# A minibinder against PTS lactose/cellobiose transporter subunit IIA

A protein surface that mixes charged and oily side chains poses a chemical problem: a partner must cover the nonpolar groups without stripping water from charges that it cannot pair. The mostly helical site on subunit IIA of the PTS lactose/cellobiose transporter from Enterobacterales was such a surface, with leucine, isoleucine and methionine lying among arginine, lysine and glutamate. Every structure and effect described here was predicted by computation, and none was measured.

The target sequence, possibly a single domain of the protein, was: MTTATALDLEEIVLSIIVNAGEARSQSLQALSLAGEGNLVEARARLSAAELALREAHKTQTRLIEDEARGIHHPVSLLMIHAQDHLMNAITINDLVSIQIKKYA

The starting binder, 65 residues long, was: LSEETIRAIFFAKMAIHNAAYYAKNPEIGEEELEEEDEDGPVTLETALELVEIMVSRARKAIAND

Here is the predicted structure of the unmutated complex.
């Protein structure tokens, strides 16, 4: 195995962290825009957040499929951290979606 | 508990959360999406199949502890 293979495994987990962070960032920006009365841009930011969440869940599915096939990625602090970020981003996205309805 | 059991429970939890996401977003499986692999798009049915697999493994791992 080369160094590139090891980075691919860690890169998969880091991709979840990056996409969760993007979803969180876009959701918070949507909330700010809605508070300013710019609901068109707020909904655009929520759509971007949803795309990032979709990518994160695709990657999460890949990890679960690998486990089912016997390809065992380490259950590391990084993987646990990625799960924390994803769950937090989902919660923030849900809360912002509710708040934007209040401004409508 | 053995490390195998802890691992199996962790992945079962992950699979359940993953399935909940696809249950909330059913349209994702109806879209044609480019995949880097031959696995095809993730659907709720695919996600639920993974839940079944991971739960079964967790039960087997517990029985061996």
């Amino acid at each position: 195995m080369t160094t590139a293979t090891a980075l691919d495994l860690e890169e998969i987990v880091l991709s979840i962290i990056v996409n969760a962070g993007e979803a969180r960032s876009q959701s918070l920006q949507a909330l700010s825009l809605a508070g300013e009365g710019n609901l068109v841009e707020a909904r655009a930011r929520l759509s971007a957040a949803e795309l990032a969440l979709r990518e994160a869940h695709k990657t999460q599915t890949r990890l679960i499929e690998d486990e089912a096939r016997g390809i065992h990625h380490p259950v590391s602090l990084l993987m646990i951290h990625a799960q924390d970020h994803l769950m937090n981003a989902i919660t923030i996205n849900d809360l912002v979606s509710i708040q934007i309805k209040k401004y409508a | 508990l053995s490390e195998e059991t802890i691992r199996a429970i962790f992945f079962a939890k992950m699979a359940i959360h993953n399935a909940a996401y696809y249950a909330k977003n059913p349209e994702i499986g109806e879209e044609e999406l480019e995949e880097e692999d031959e696995d095809g798009p993730v659907t709720l049915e695919t996600a639920l199949e993974l839940v079944e697999i991971m739960v079964s493994r967790a039960r087997k791992a517990i029985a061996n502890d």

The binder met the site with its first and third helices, and with the second helix and loop that ran between them. A script chose the mutations, and each trial was compared with the best design so far, called the working design.

Trial 1. Binder glutamate 38, a loop residue with no steady target contact, was changed to proline. All told, the variant was predicted to bind about as before and was not kept. Proline also made no steady contact, and the loop apparently tolerated its restricted backbone.

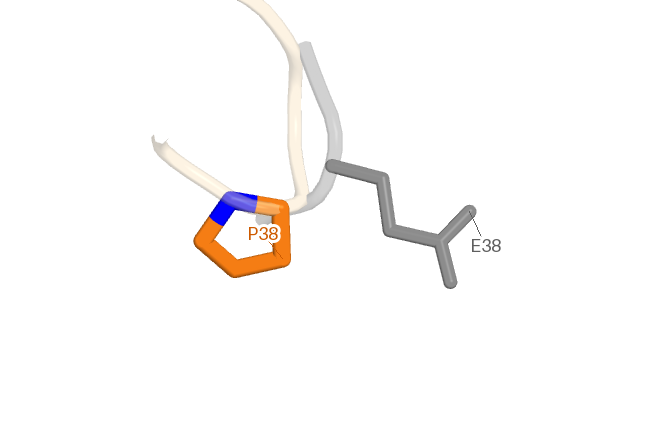
Glutamate 38 to proline, with no target residue near enough to draw; close-ups show the old side chain in gray, the new in orange and target residues in blue. The close-ups each come from a single predicted structure, whose polar contacts are dashed; some don't hold up in repeat predictions, and the text doesn't count them.

Trial 2. Binder tyrosine 21 was changed to aspartate, and glutamate 35 to leucine. Tyr21, in the first helix, had packed against target Leu53 and His57 and hydrogen-bonded to the backbone of Arg54; Glu35, in the loop, had only grazed target Lys58. The pair made the binder worse in prediction and was discarded. No reliable bound arrangement emerged. Trading an aromatic ring for a short, charged group was a plausible cause, but the mutations were not tested separately.

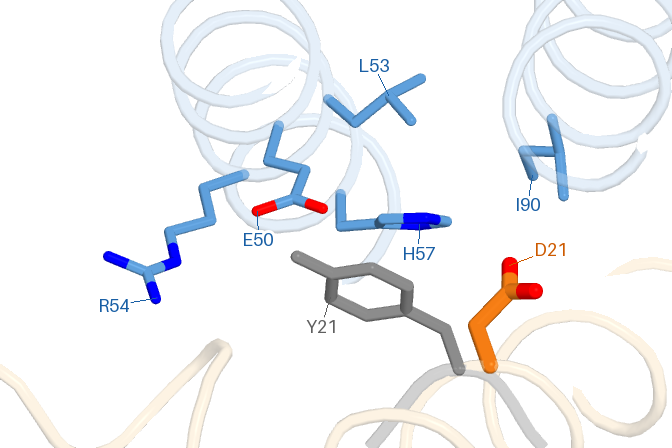
Tyrosine 21 to aspartate, with target Glu50, Leu53, Arg54, His57 and Ile90.

Trial 3. Binder histidine 17, which rested on target Met87 from the first helix, was changed to tyrosine. When this mutation was introduced, predicted binding was essentially unchanged, and histidine stayed. Tyrosine lay against the same methionine, suggesting that either ring could serve. A new salt bridge from binder Arg57 to target Glu67 brought no evident advantage.

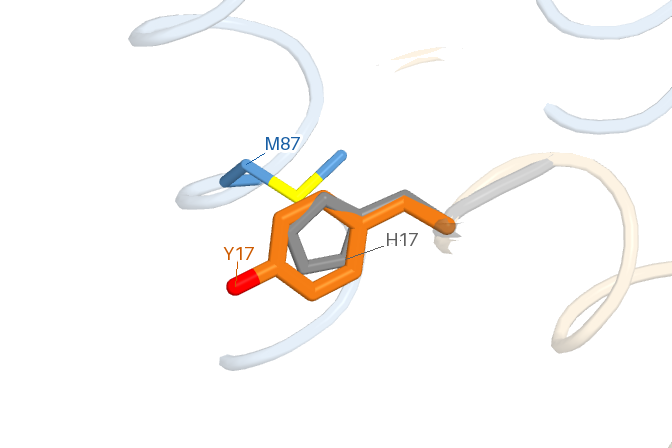
Histidine 17 to tyrosine, with target Met87.

Trial 4. Binder aspartate 37 was changed to serine, and leucine 50 to lysine. Asp37, in the loop, had formed a salt bridge with target Arg62; Leu50, in the third helix, had packed on target Ile64 and Glu65. The modelled complex was likely no tighter or looser, and the pair was set aside. Serine hydrogen-bonded to target Glu65, while lysine packed on Ile64 and Ala68, probably through its hydrocarbon stem. These contacts may have offset the lost bridge and some contacts lost along the first helix.

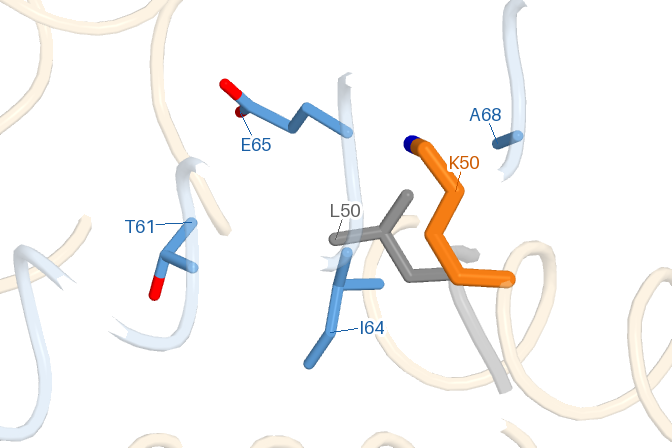
Leucine 50 to lysine, with target Thr61, Ile64, Glu65 and Ala68.

Trial 5. Binder arginine 59, in the third helix and without steady target contact, was changed to leucine. This was a predicted gain for binding and entered the working design. Leucine made no steady contact either, and binder Arg7 stopped packing on target Glu67, so the contacts did not explain the gain. An effect on the binder's own fold was possible.

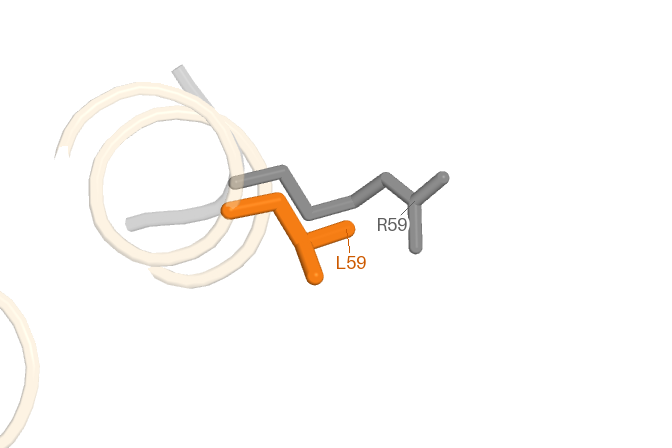
Arginine 59 to leucine, with no target residue near enough to draw.

Trial 6. Binder glutamate 32 was changed to asparagine, and aspartate 39 to tyrosine. Glu32, in the second helix, had brushed target Lys58; Asp39, in the loop, had no steady contact in the working design. All told, the variant was predicted to bind more strongly, and both mutations were carried forward. Asparagine hydrogen-bonded to target Arg54. Tyrosine packed on target Arg62, Glu65, Asp66 and Arg69 and hydrogen-bonded to Asp66. Binder Glu35 and Asp37 also gained salt bridges to target Lys58 and Arg62, respectively. A neutral ring may have suited this patch of mixed charges, although neither mutation could be credited alone.

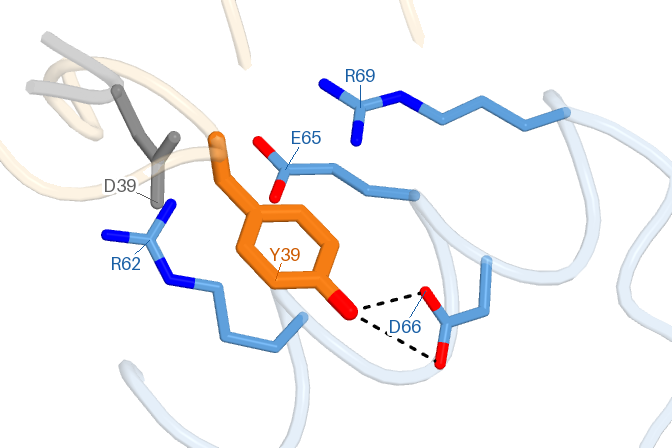
Aspartate 39 to tyrosine, with the old binder laid onto the new pose beside target Arg62, Glu65, Asp66 and Arg69.

Trial 7. Binder lysine 24 was changed to isoleucine, and glutamate 35 to aspartate. Lys24, in the first helix, had formed a salt bridge with target Asp94, and Glu35 one with target Lys58. The mutations made the binder a poorer predicted partner and were dropped. Aspartate preserved the bridge to Lys58, whereas isoleucine found no steady contact. The lost charge pair at position 24 was therefore the likelier cause, though this trial could not isolate it.

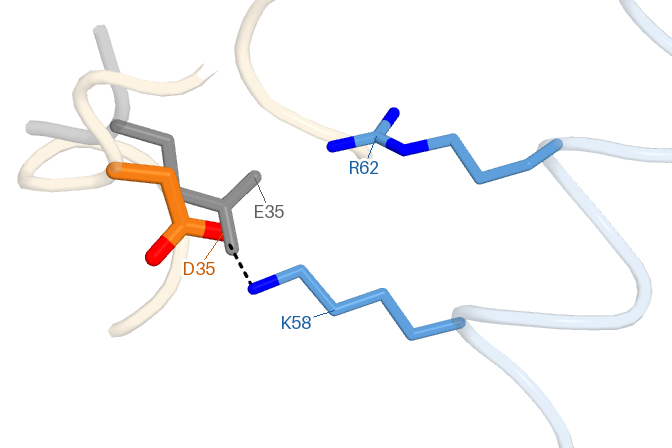
Glutamate 35 to aspartate, with target Lys58 and Arg62.

Trial 8. Binder tyrosine 22, in the first helix and packed against target His57, was changed to phenylalanine. With this mutation, predicted binding weakened, and tyrosine was retained. Phenylalanine still packed on His57, which pointed to the missing hydroxyl. That group could reach target Thr61, as in the starting complex, but the hydrogen bond was not present in every model, so the explanation remained tentative.

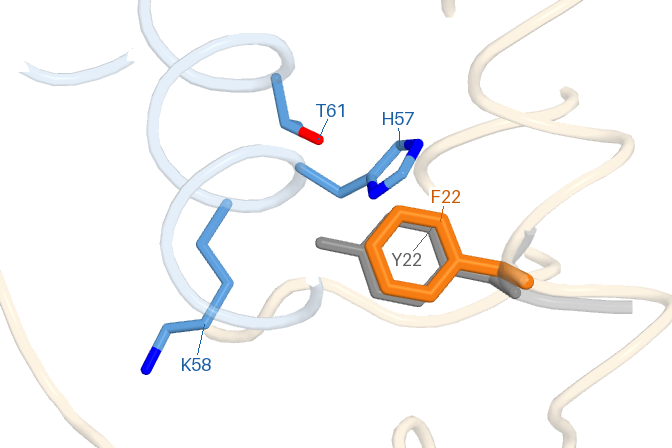
Tyrosine 22 to phenylalanine, with target His57, Lys58 and Thr61.

Trial 9. Binder valine 42 was changed to methionine, and arginine 57 to asparagine. Val42, in the loop, had packed on target Thr61. Arg57, in the third helix, had packed on target Ala68 and hydrogen-bonded to the backbone of Glu67 and Ala68. The modelled complex was likely looser, and the pair was rejected. Methionine touched target Thr61 and Glu65, but asparagine, probably too short, made no steady contact. Binder Asn18, Asn32 and Asp37 also lost polar contacts. Either mutation could have contributed.

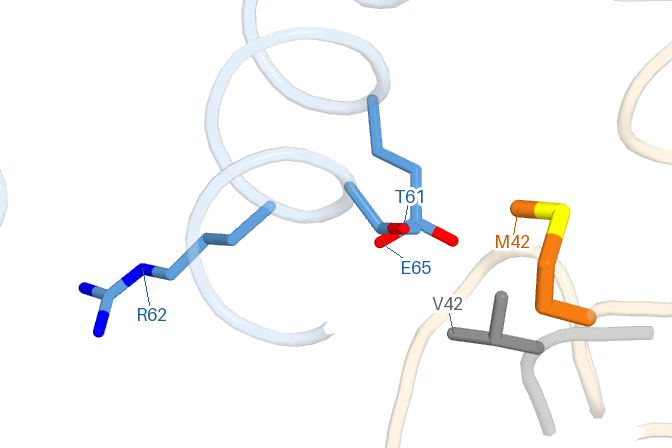
Valine 42 to methionine, with target Thr61, Arg62 and Glu65.

Trial 10. Binder arginine 7, in the first helix, was changed to asparagine. It had formed a salt bridge with target Glu67, packed on His72 and Val75, and hydrogen-bonded to the backbone of His73. The mutation was a predicted loss for binding and was not adopted. Asparagine kept only the contact with Val75. It apparently lacked the charge and reach needed to engage both the target's helix and the adjoining loop.

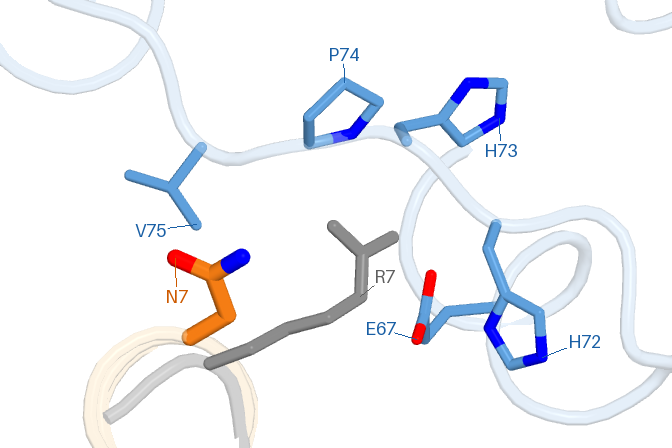
Arginine 7 to asparagine, with target Glu67, His72, His73, Pro74 and Val75.

Trial 11. Binder phenylalanine 11, which packed on target Ile64 and Glu67 from the first helix, was changed to alanine. All told, the variant was predicted to bind far more weakly and was discarded. Alanine touched only Glu67, and binder Arg7, Met14 and Tyr39 each lost a contact. Removing the ring probably left a hollow beside target Ile64 and unsettled the surrounding fit.

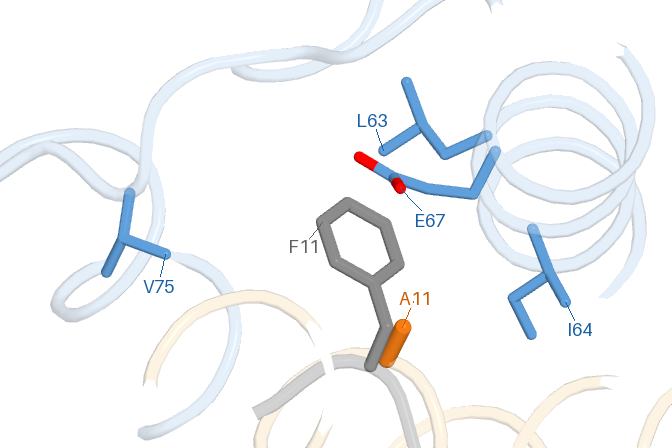
Phenylalanine 11 to alanine, with target Leu63, Ile64, Glu67 and Val75.

Trial 12. Binder glycine 40, a loop residue without steady target contact, was changed to glutamate. The mutation left the binder's predicted affinity about the same, and glycine remained. Glutamate found no partner. Nearby, binder Tyr39 exchanged its hydrogen bond to target Asp66 for one to Arg62, and binder Asp37 lost its salt bridge, suggesting that the loop had several comparable arrangements.

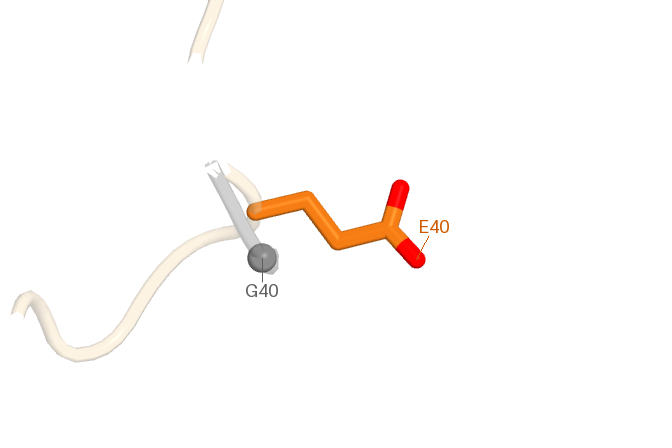
Glycine 40 to glutamate, with no target residue near enough to draw.

Trial 13. Binder lysine 24, the salt-bridge partner of target Asp94, was changed to leucine. When this mutation was introduced alone, predicted binding weakened, so lysine stayed. Like isoleucine earlier, leucine made no steady contact, and a new hydrogen bond from binder Lys13 to target Gln83 did not compensate. Both trials suggested that a positive charge suited the position facing Asp94.

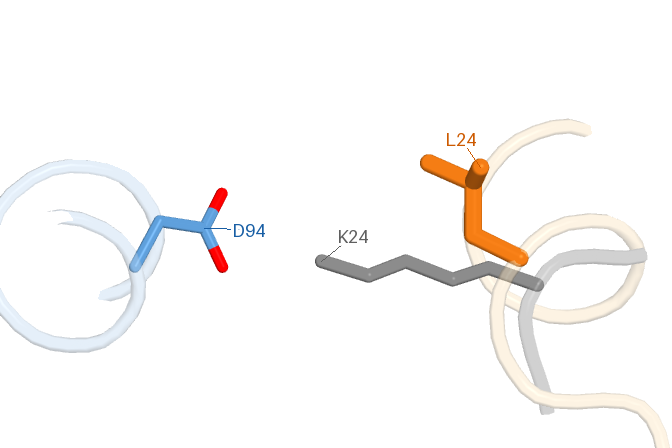
Lysine 24 to leucine, with target Asp94.

Trial 14. Binder tyrosine 22, with its ring against target His57, was changed to serine. The resulting complex was predicted to be looser, and the mutation was dropped. Serine hydrogen-bonded to His57, as did binder Asn18, but the ring packing vanished and binder Asn32 lost its bond to target Arg54. Since phenylalanine had also fallen short, the position seemed to favor ring and hydroxyl together.

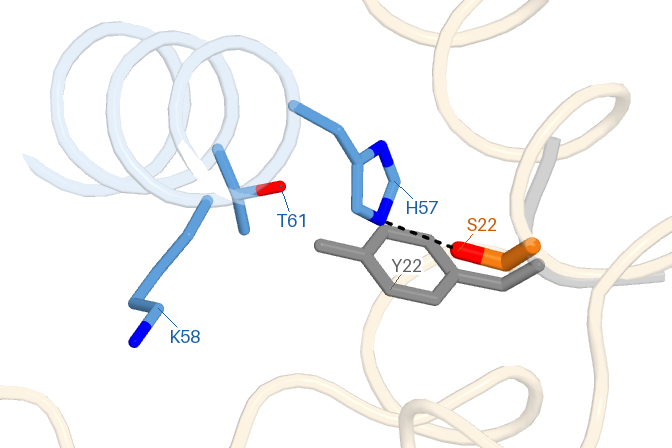
Tyrosine 22 to serine, with target His57, Lys58 and Thr61.

Trial 15. Binder alanine 15, which lay against target Ile64 in the first helix, was changed to tyrosine. This was a large predicted loss for binding and was rejected. The variant could not be placed on the target with confidence. Where a methyl group already reached the target, a bulky ring probably had no room.

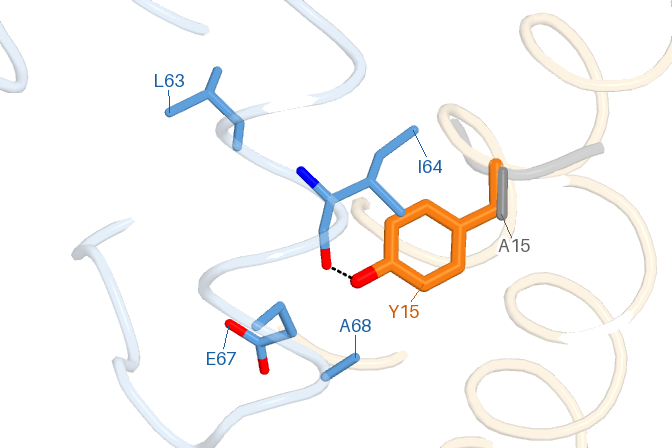
Alanine 15 to tyrosine, with target Leu63, Ile64, Glu67 and Ala68.

Trial 16. Binder phenylalanine 11 was changed to tryptophan, and glutamate 31 to leucine. Phe11 had packed on target Ile64 and Glu67; Glu31, in the second helix, had both packed on target Arg54 and formed a salt bridge with it. All told, the variant was predicted to bind more strongly and became the working design. Tryptophan kept the old contacts and extended to target Leu63, Val75 and Met79, while leucine packed on Arg54 without the bridge. Fuller coverage of the nonpolar patch was a likely reason, consistent with the alanine result, although leucine's share was unknown.

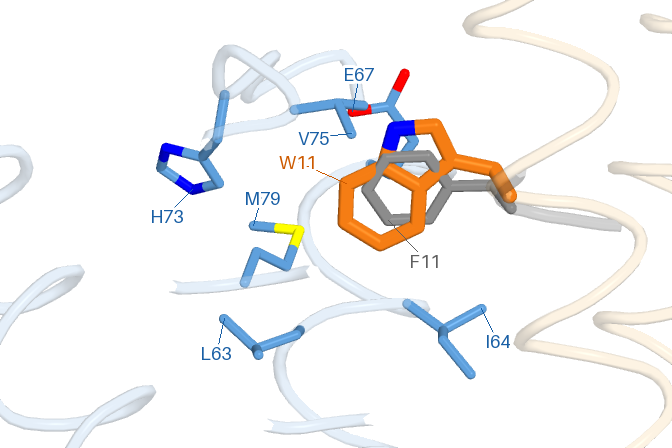
Phenylalanine 11 to tryptophan, with target Leu63, Ile64, Glu67, His73, Val75 and Met79.

Trial 17. Binder isoleucine 28, in the second helix and packed on target Arg54, was changed to valine. The mutation made the binder a better predicted partner and was kept. Valine still touched Arg54, and binder Tyr21 regained its packing on target Leu53 and its hydrogen bond to the Arg54 backbone. The smaller side chain may have let this part of the binder settle closer.

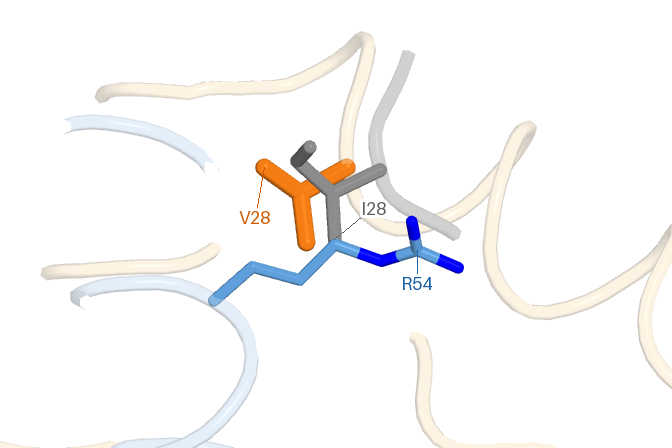
Isoleucine 28 to valine, with target Arg54.

Trial 18. Binder glutamate 38 was changed to proline, and valine 42 to methionine. Of these loop residues, Glu38 had no steady contact and Val42 had packed on target Thr61. When the pair was introduced, predicted binding was greatly weakened, and neither was kept. Proline grazed target Arg62, and methionine packed on Lys58 and Thr61. Binder Tyr39 regained contacts, but hydrogen bonds from binder Tyr21 to target Arg54 and from the binder's Gly40 backbone to target Arg62 disappeared. Proline alone had been neutral in an earlier design, so suspicion fell on the longer methionine, though the combination might have been responsible.

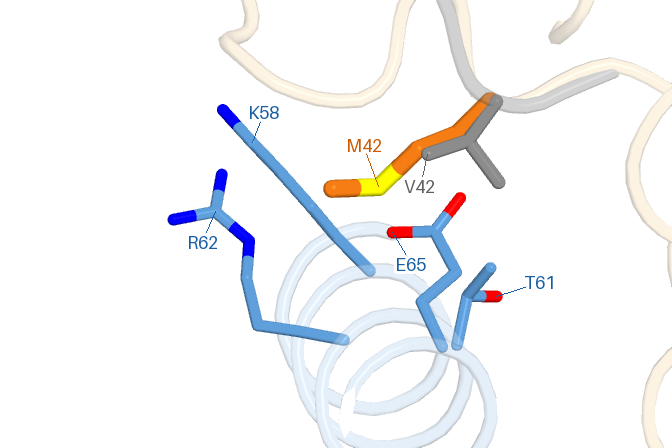
Valine 42 to methionine, with target Lys58, Thr61, Arg62 and Glu65.

Trial 19. Binder tryptophan 11 was changed to phenylalanine, and arginine 57 to asparagine. Trp11 had packed on target Leu63, Ile64, Glu67, His73 and Met79 and hydrogen-bonded to Glu67; Arg57 had packed on target Ala68 and bonded to the backbone of Glu67 and Ala68. The modelled complex was likely looser, and the working design stood. Phenylalanine reached only Ile64 and Glu67, asparagine again made no steady contact, and binder Tyr22 lost its hydrogen bonds to target His57 and Thr61. Both mutations removed contacts, so the cost could not be assigned to either.

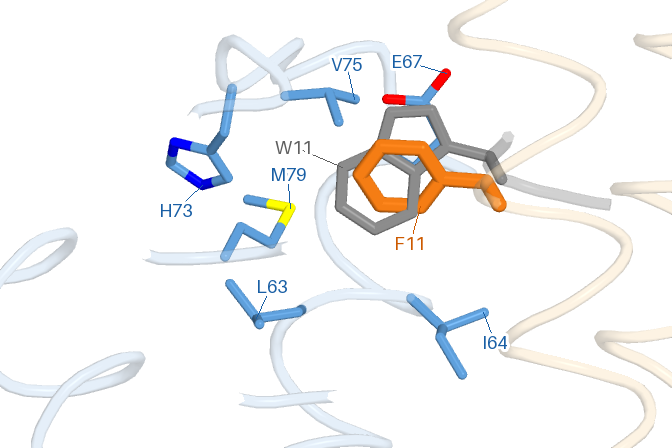
Tryptophan 11 to phenylalanine, with target Leu63, Ile64, Glu67, His73, Val75 and Met79.

The best design overall came from trial 17. It carried arginine 59 to leucine, glutamate 32 to asparagine, aspartate 39 to tyrosine, phenylalanine 11 to tryptophan, glutamate 31 to leucine and isoleucine 28 to valine. It was predicted to bind far better than the starting binder, with a confidently modelled interface.

Its sequence was: LSEETIRAIFWAKMAIHNAAYYAKNPEVGELNLEEEDEYGPVTLETALELVEIMVSRALKAIAND

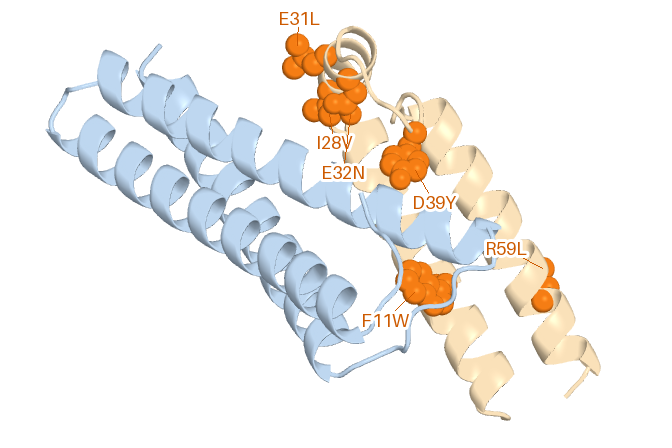
The whole final complex, with the target in pale blue, the binder in pale orange and side chains that differ from the start as orange spheres.

The predictions favored a close fit around target Ile64, with a large aromatic residue at binder position 11, probably best tryptophan, and small alanine at 15. Binder Phe10, Met14, Leu50, Ile53 and Met54 completed the nonpolar cover, and Asn18 hydrogen-bonded to target Gln60 and Thr61, though these were mostly untested. Long, positive side chains were favored at binder positions 7 and 24, opposite target Glu67 and Asp94. Tyrosine was preferred at 22, against target His57, and trials with paired mutations gave weaker support to Tyr21 and Arg57.

Around target Arg54, the predictions favored compact valine at binder position 28, accompanied by Leu31 and Asn32. In the binder's loop, Tyr39 lay on target Arg62, and acidic residues at 35 and 37 paired with the target's basic side chains. Leucine was favored at binder position 59 for reasons the interface did not reveal. The binder changes that the predictions counselled against were removing the ring at 11, adding bulk at 15, giving up the charge at 7 or 24, losing either ring or hydroxyl at 22 and, less certainly, placing aspartate at 21, methionine at 42 or asparagine at 57.